Side-chain changes in a nanobody against a RelE/ParE family toxin

A phenylalanine on a loop, with leucine, isoleucine and a run of polar helix residues nearby, was the landmark of this binding site. The target was a RelE/ParE family toxin from a type II toxin-antitoxin system of Alphaproteobacteria, and the binder was a 122-residue nanobody. All structures and outcomes came from comparing computed models, and none was measured.

Target sequence: MNVRFHSRALSDLQSIHDWIAEDSPRAADNVILRIDQSISLLESFPRIGRTGLVEETREIAVPNTPYVVVYSEPDAFEIWVLRVIHGRQKYPPDGGNA

Starting nanobody: DVQLVESGGGSVQAGGSLRLSCAASGRTSSIKAMAWFRQAPGKEREFVVAINIRNGYTSYADSVKGRFTISVDNAKDTVYLQMNSLKPEDTAVYYCAASVFPSGSGGLEYYWGLGTQVTVSS

In silico complex, binder last:
């Protein structure tokens, strides 16, 4: 199973880190570690996520954080991490003016 | 390479408890993660819980959160599923699964047990 990152997911991760690091660089590192641990579990079991809001996507909540990983499994050999969003943030980015 | 044997299934009335075991053998030091899946008659196999053996990170399906608990005995290469407050909709064959680091080049290898039946009557 290969895990790949969409460029927007990489930007999401950078933004999450930078936002938290304004208050605590150590807390930022810990949150990124927890997100990475969740993604590593997807590598082992891609179907642990619930059905996502967007067709053909799945989501997992990252324990002890407010974040959700949005991903897809386009075939038996690949997982694409599409976004990493705050649990109250809509995906795709709100086009409906929520 | 890795063999998985489930046990502990059976019949119980709603509200009851069961504890499932999954004993691993073979290349157990190469196991990355273990999981429980279940399949009810006429339904697709669904995720129940997974745990990363190396770091303890655990993820539960929403339908079992708060009622089921996974635990690991590394000395025995065994994972357990404690199932409390069982409901008729928990009736299924429960399968243990493992993801394993490859012995050669390639990606993770996946192994499944044969399953154990859990029946919850109202």
């Amino acid at each position: 199973m290969n895990v790949r990152f969409h460029s927007r997911a990489l930007s999401d991760l950078q933004s999450i880190h930078d936002w938290i690091a304004e208050d605590s660089p150590r807390a930022a590192d810990n949150v990124i570690l927890r997100i990475d641990q969740s993604i590593s579990l997807l590598e082992s079991f891609p179907r642990i996520g619930r059905t996502g809001l967007v067709e053909e996507t799945r989501e997992i909540a990252v324990p002890n954080t407010p974040y959700v990983v949005v991903y897809s499994e386009p075939d038996a050999f690949e997982i694409w991490v599409l976004r990493v969003i705050h649990g109250r943030q809509k995906y795709p980015p709100d086009g409906g003016n929520a | 390479d890795v063999q998985l044997v489930e046990s502990g299934g059976g019949s119980v009335q709603a509200g009851g408890s069961l504890r499932l075991s999954c004993a691993a053998s073979g290349r157990t030091s190469s196991i990355k993660a273990m999981a429980w899946f279940r399949q009810a008659p006429g339904k697709e196999r669904e995720f129940v819980v997974a745990i990363n053996i190396r770091n303890g990170y655990t993820s539960y399906a929403d339908s079992v959160k708060g009622r089921f608990t996974i635990s690991v005995d590394n000395a025995k290469d065994t994972v357990y599923l404690q199932m409390n407050s069982l409901k008729p909709e928990d009736t299924a064959v429960y399968y243990c699964a493992a993801s394993v680091f490859p012995s050669g080049s390639g990606g993770l290898e996946y192994y499944w047990g044969l399953g154990t039946q859990v029946t919850v009557s109202s």

Numbering runs sequentially along each chain and follows no antibody scheme. In the starting model, binder A33, A35, F37 and A50 surrounded that phenylalanine, target F45. Binder Y57 lay across the target helix, while binder F47 rested on target I48. Binder K32 hydrogen-bonded to target S40 and formed a salt bridge with E43, and binder D62 paired with target R50. From CDR3, S99, L108 and Y110 covered target E43 and S44. Each variant was made from the working design, meaning the best so far, and compared with it.

Variant 1. When the binder took on A50G and N55D, the predicted result was about the same binding. In CDR2, A50 had packed against target L41 and F45, whereas glycine only grazed L41. Position 55 stayed at the fringe of target Q37. Binder K32 gained a hydrogen bond to target S44 and binder N52 settled against L41, possibly offsetting the lost methyl group. Neither change was kept.

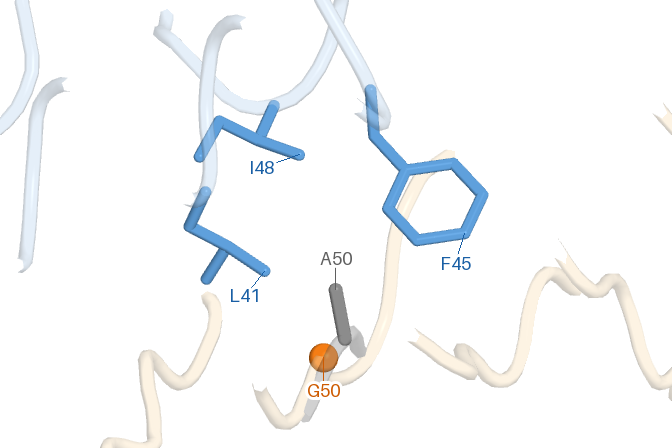
A50G beside target L41, F45 and I48, with the old side chain gray, the new one orange and target residues blue. Dashes in these pictures mark polar contacts in a single prediction; the discussion ignores those that don't recur across predictions.

Variant 2. Adding Y57R to the binder made predicted binding weaker. This CDR2 tyrosine had covered target Q37, S38, L41 and P63 and hydrogen-bonded to S38. The variant could not be placed reliably, so its contacts were unknown, but a flexible, charged chain was plausibly a poor substitute for a flat ring. Y57 stayed.

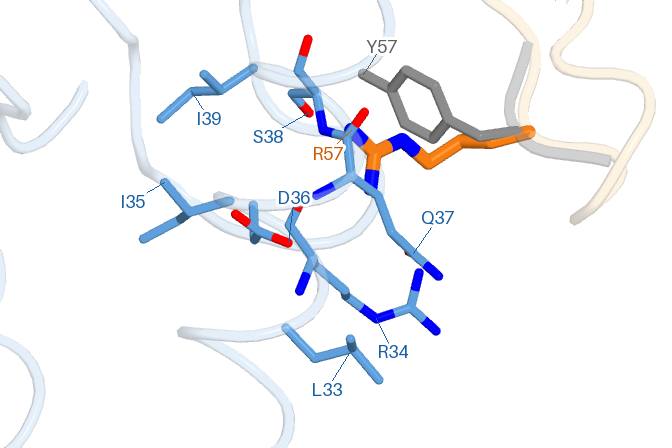
Y57R, laid onto the earlier design's pose, near target R34, Q37 and S38.

Variant 3. With A97M and S99Q introduced into CDR3, the computed affinity fell. A97 had only brushed target F45, while S99 had nestled against target S44 and hydrogen-bonded to it. Both replacements were longer and may have crowded these residues, although no dependable model emerged and neither change could be blamed alone. Both were dropped.

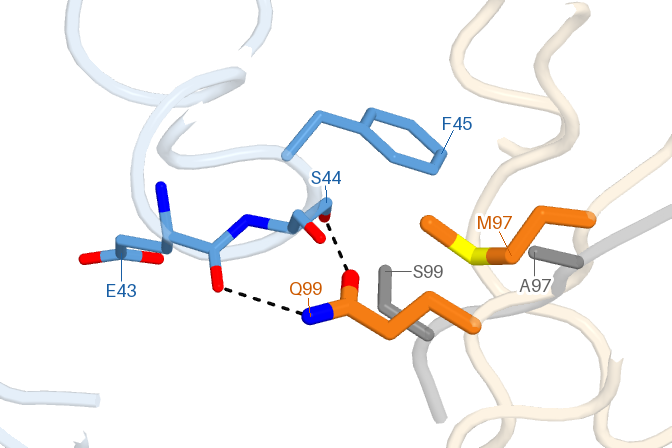
S99Q and A97M beside target E43, S44 and F45.

Variant 4. For A50V, the prediction was a roughly neutral change. Valine added bulk where alanine had met target L41 and F45, but the variant's placement was uncertain, so the contacts could not show whether the branched side chain fitted. The working design retained alanine.

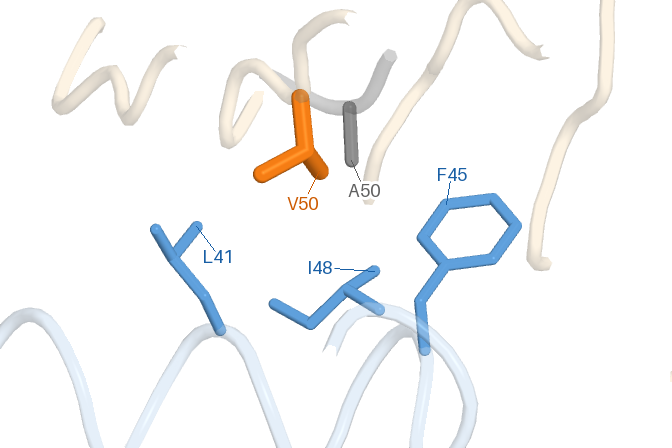
A50V near target L41, F45 and I48.

Variant 5. The binder with Y57N and L108D was predicted to underperform the working design. Asparagine removed the ring lying over target L41 and P63. In CDR3, aspartate put a negative charge where L108 had leaned on target E43, itself negative. Lost packing or charge repulsion could have been responsible, and no trustworthy structure was available to check. The pair was discarded.

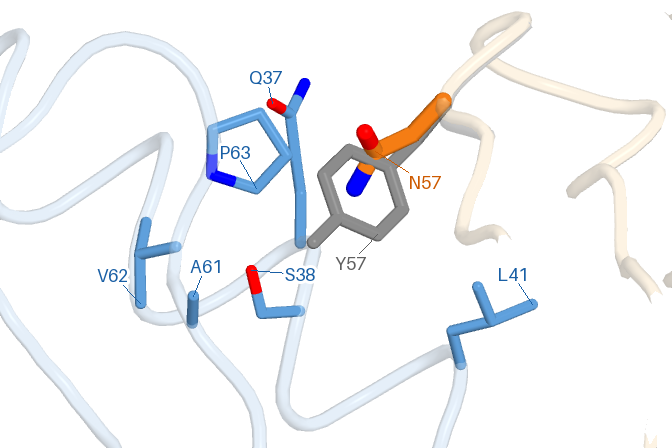
Y57N, overlaid on the earlier design's pose, with target Q37, S38, L41 and P63.

Variant 6. When the binder took on A33I, the modelled result was a loss of binding. This CDR1 alanine had sat directly against target F45. Isoleucine often suits an aromatic neighbor, but it needs room, and there may have been too little here. The new arrangement was unresolved, and A33 remained.

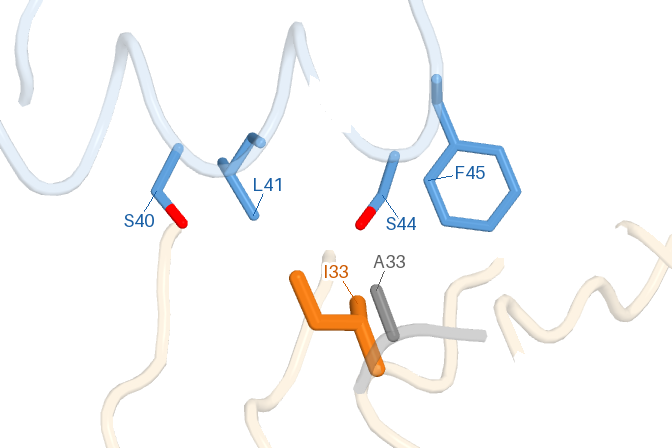
A33I among target S40, L41, S44 and F45.

Variant 7. Adding Y57D was expected to weaken binding. A short, charged side chain replaced the ring that had stretched from target Q37 to P63. The model gave no firm placement, but aspartate would offer little to nonpolar L41 and P63 and would be costly to remove from water. It was not adopted.

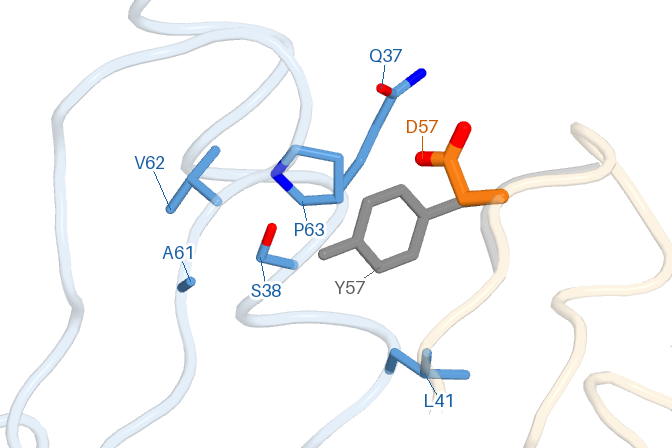
Y57D, set on the earlier design's pose, beside target Q37, S38, L41 and P63.

Variant 8. With Y57S and S99Y in place, predicted affinity dropped. The changes took a ring away from the target helix near S38 and put one where a small serine had bonded to target S44. A gap at the first site or crowding at the second was plausible, though the complex was too uncertain to tell. Neither went forward.

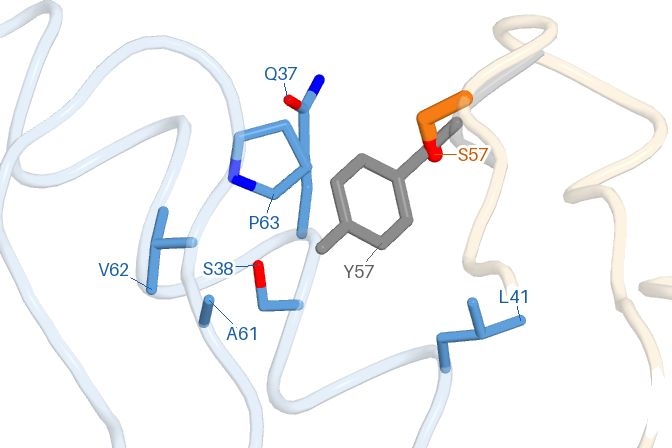
Y57S, superimposed on the earlier design's pose, near target Q37, S38, L41 and P63.

Variant 9. For S99I and L108I together, the computed verdict was a setback. Isoleucine at 99 lacked a hydroxyl to offer target S44, and at 108 it reshaped the side chain that had touched target E43. Losing the polar contact was one possible cause, but the changes were not separated and their new contacts were undetermined. Both were set aside.

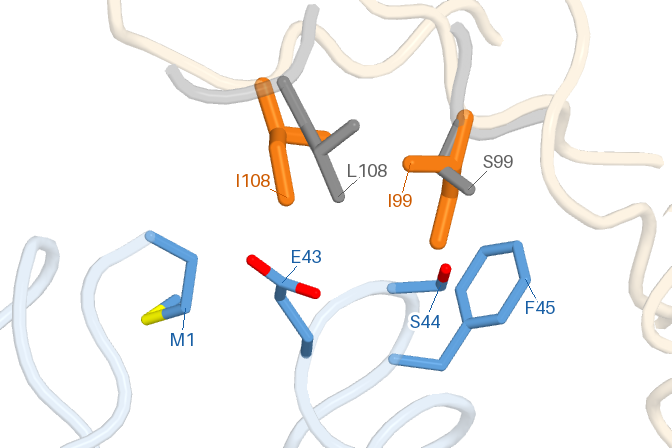
L108I and S99I, laid onto the earlier design's pose, with target M1, E43, S44 and F45.

Variant 10. The binder with A35R and L108G fell short of the working design in the prediction. A35 in CDR1 had lined the space around target F45, probably an awkward place for a long, charged arginine. Glycine at 108 removed the side chain that had rested on target E43. No reliable geometry distinguished these explanations, and the starting design stood.

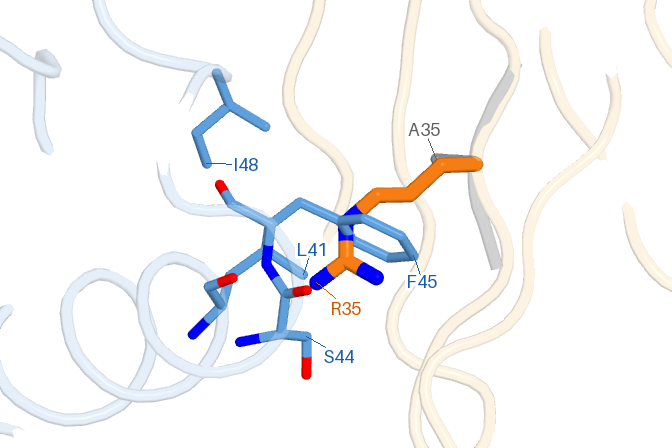
A35R, overlaid on the earlier design's pose, near target L41, S44, F45 and I48.

Variant 11. When the binder took on Y57F and T58A in CDR2, the predicted result was improved binding. F57 still lay against target Q37, S38 and P63, without tyrosine's hydrogen bond to S38 or its packing on L41. T58 had skimmed P63, and A58 skimmed L41 as well. Elsewhere, binder Y110 gained packing on target F45, binder K32 lost its bond to the target S40 backbone, and binder L108 eased off target E43. The ring seemed to matter more than its hydroxyl, although neither change could be credited alone. Both entered the working design.

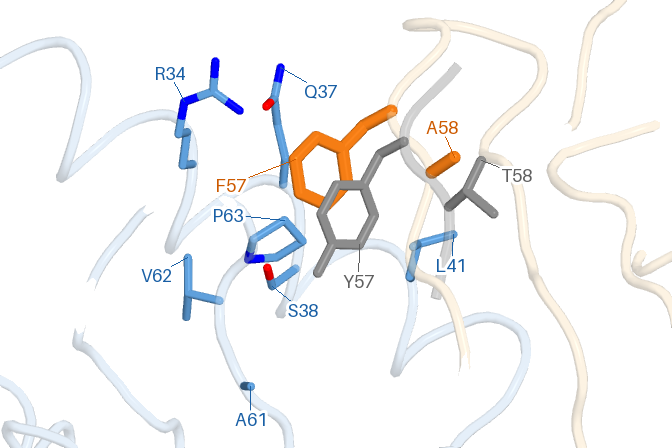
Y57F and T58A beside target R34, Q37, S38, L41 and P63.

Variant 12. Adding F57L made modelled binding far weaker. Leucine preserved the nonpolar character of the side chain facing target Q37, S38 and P63, but not its broad, flat face. This suggested that hydrophobicity alone was insufficient, though the variant had no well-defined position on the target. F57 was retained.

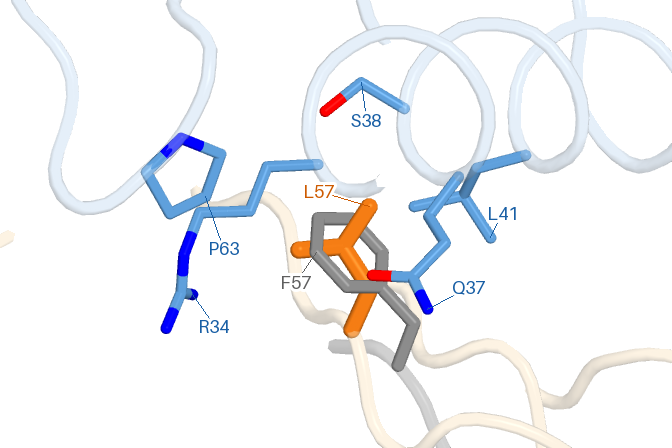
F57L near target R34, Q37, S38, L41 and P63.

Variant 13. With F57V introduced, the expected affinity declined. Valine was probably too short to span the surface from target Q37 and S38 to P63 as phenylalanine had. Its own contacts could not be established, and the working design kept the ring.

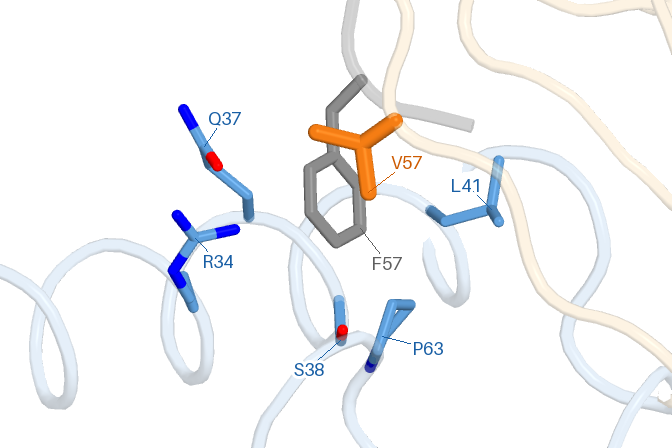
F57V facing target R34, Q37, S38, L41 and P63.

Variant 14. For N55D alone, the prediction was an improvement. Both side chains made only glancing contact with target Q37, so the local contacts did not explain it. The benefit may have been indirect: binder K32 regained its bond to the target S40 backbone and bonded to S44, while binder A97 closed onto target F45. The same change had been neutral alongside A50G in the starting design, suggesting that its value depended on the surrounding sequence. D55 was carried forward.

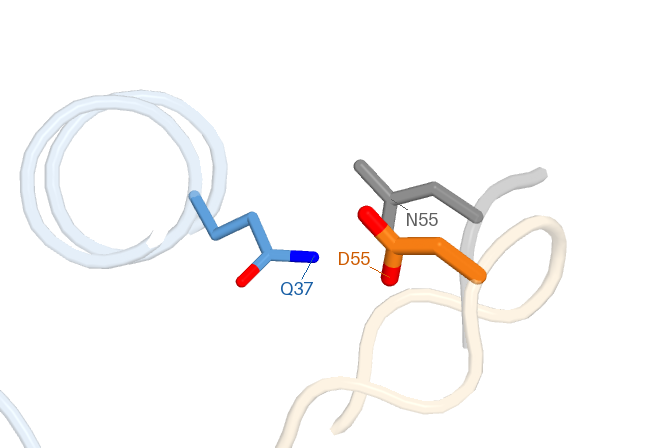
N55D next to target Q37.

Variant 15. The binder with A35S and F57Y was computed to bind far less well than the working design. Serine brought a polar hydroxyl to where A35 had touched target F45. Tyrosine restored a hydroxyl to the ring, which by now covered target Q37, S38, L41 and P63. Because the starting design had accommodated tyrosine, A35S was a reasonable suspect, but it was never tested alone and the variant yielded no convincing structure. Both were rejected.

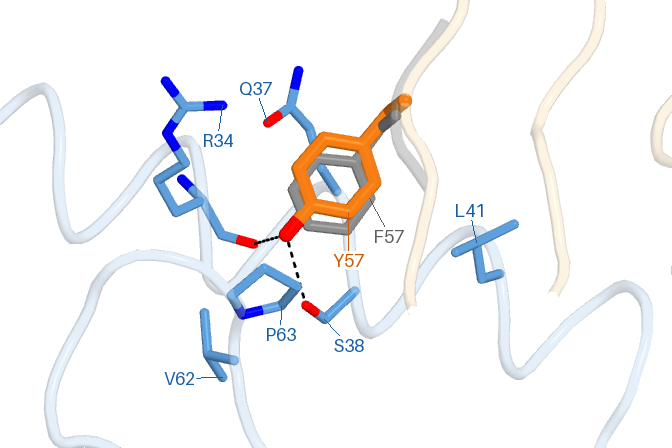
F57Y beside target R34, Q37, S38, L41 and P63.

Variant 16. When the binder took on Y110Q in CDR3, the modelled result was better binding. Glutamine preserved tyrosine's hydrogen bond to the target S44 backbone and its contact with F45, while giving up the packing on S44. Binder S99 now reached F45 and binder L108 returned to target E43, although binder K32 lost its salt bridge and binder A33 drew away from F45. A slimmer side chain may have let CDR3 settle more comfortably. Q110 joined the working design.

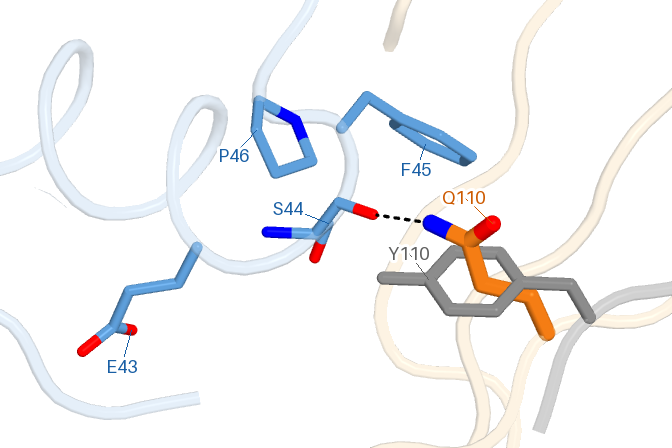
Y110Q with target E43, S44, F45 and P46.

Variant 17. Adding A98V left predicted binding about the same. At this CDR3 position, valine remained as marginal to target F45 as alanine had been, so the extra carbons apparently found little to cover. The salt bridge from binder K32 to target E43 reappeared without an evident overall benefit. A98 stayed.

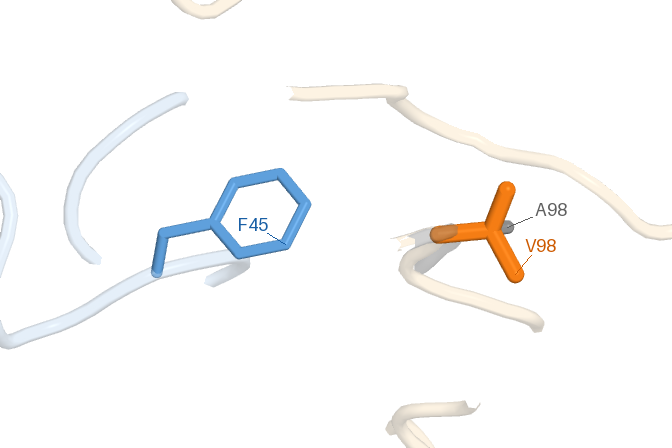
A98V near target F45.

Variant 18. With Q110S introduced, the computed affinity held roughly steady. Serine only grazed target S44, giving up glutamine's hydrogen bond to that backbone and its packing on F45. Those contacts therefore seemed dispensable, and the earlier gain at this position may have come from removing tyrosine's bulk. The working design kept Q110.

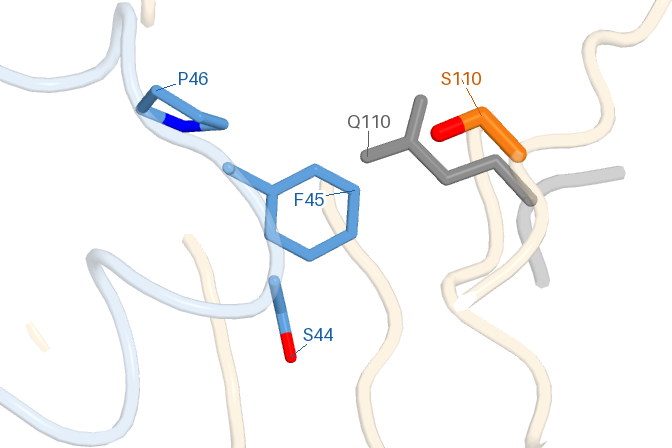
Q110S beside target S44, F45 and P46.

Variant 19. For N52L and Q110E together, the predicted outcome was an improvement. In CDR2, N52 had scarcely reached target S40 and L41, whereas leucine packed against both and against Q37. E110 lost glutamine's backbone hydrogen bond and lay only loosely by target S44 and F45. Binder K32 traded its bond to S44 for the salt bridge with target E43, and binder F37 gained contact with target I48. Fuller coverage of the helix by leucine was a plausible cause, but neither change was isolated. Both were kept.

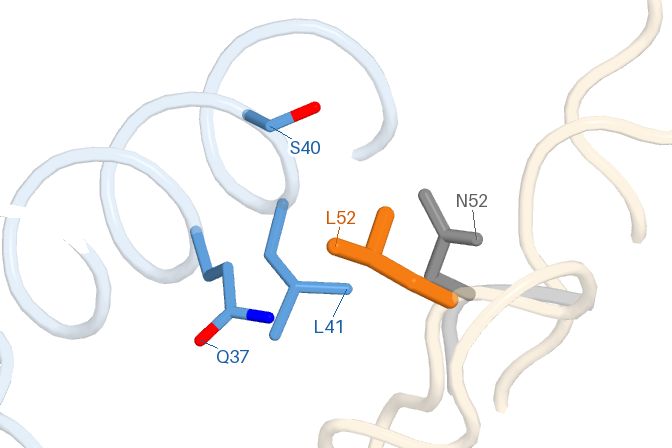
N52L beside target Q37, S40 and L41.

The best design overall was variant 19, which carried N52L, N55D, Y57F, T58A and Y110E relative to the start. It was predicted to bind far better than the starting nanobody, and its interface was modelled with confidence.

Final nanobody: DVQLVESGGGSVQAGGSLRLSCAASGRTSSIKAMAWFRQAPGKEREFVVAILIRDGFASYADSVKGRFTISVDNAKDTVYLQMNSLKPEDTAVYYCAASVFPSGSGGLEEYWGLGTQVTVSS

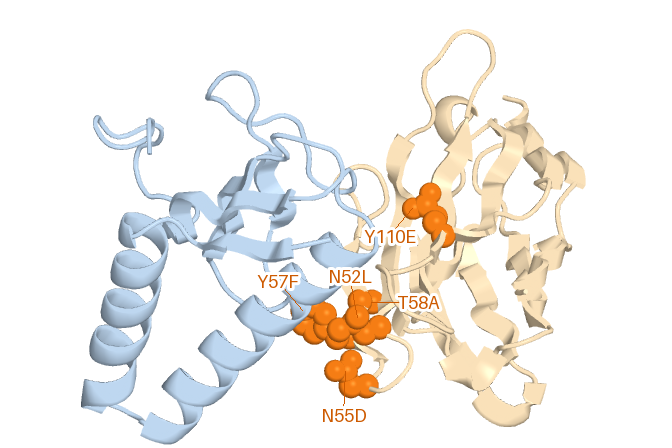
The whole final complex, with the target pale blue, the binder pale orange and the side chains that differ from the start as orange spheres.

Along the target helix, the predictions favored a flat aromatic ring at binder position 57. In the final model, phenylalanine there covered target R34, Q37, S38, L41 and P63, with binder L52 extending the packing and binder D55 hydrogen-bonding to Q37. Around target F45 they favored small side chains, binder A35, A97 and S99, next to the framework ring of F37. Binder F37 and F47 covered target I48, and binder A50 met target L41. The polar contacts came from binder K32 to target S40 and E43, binder S99 to target S44, and binder D62 to target R50, with binder L108 resting on E43. Binder K32, F37, F47 and D62 were never varied, so their importance was inferred from contacts alone.

The models argued against nonaromatic residues at binder position 57 and isoleucine at 33. Less directly, through paired changes, they also disfavored larger or more polar residues at 35 and added bulk at 97 and 99. Position 110 appeared tolerant of smaller polar replacements for tyrosine. Overall, the predictions favored a binder that covered the helix with a ring and a leucine, kept its charged partners for E43 and R50, and left room for the target's F45.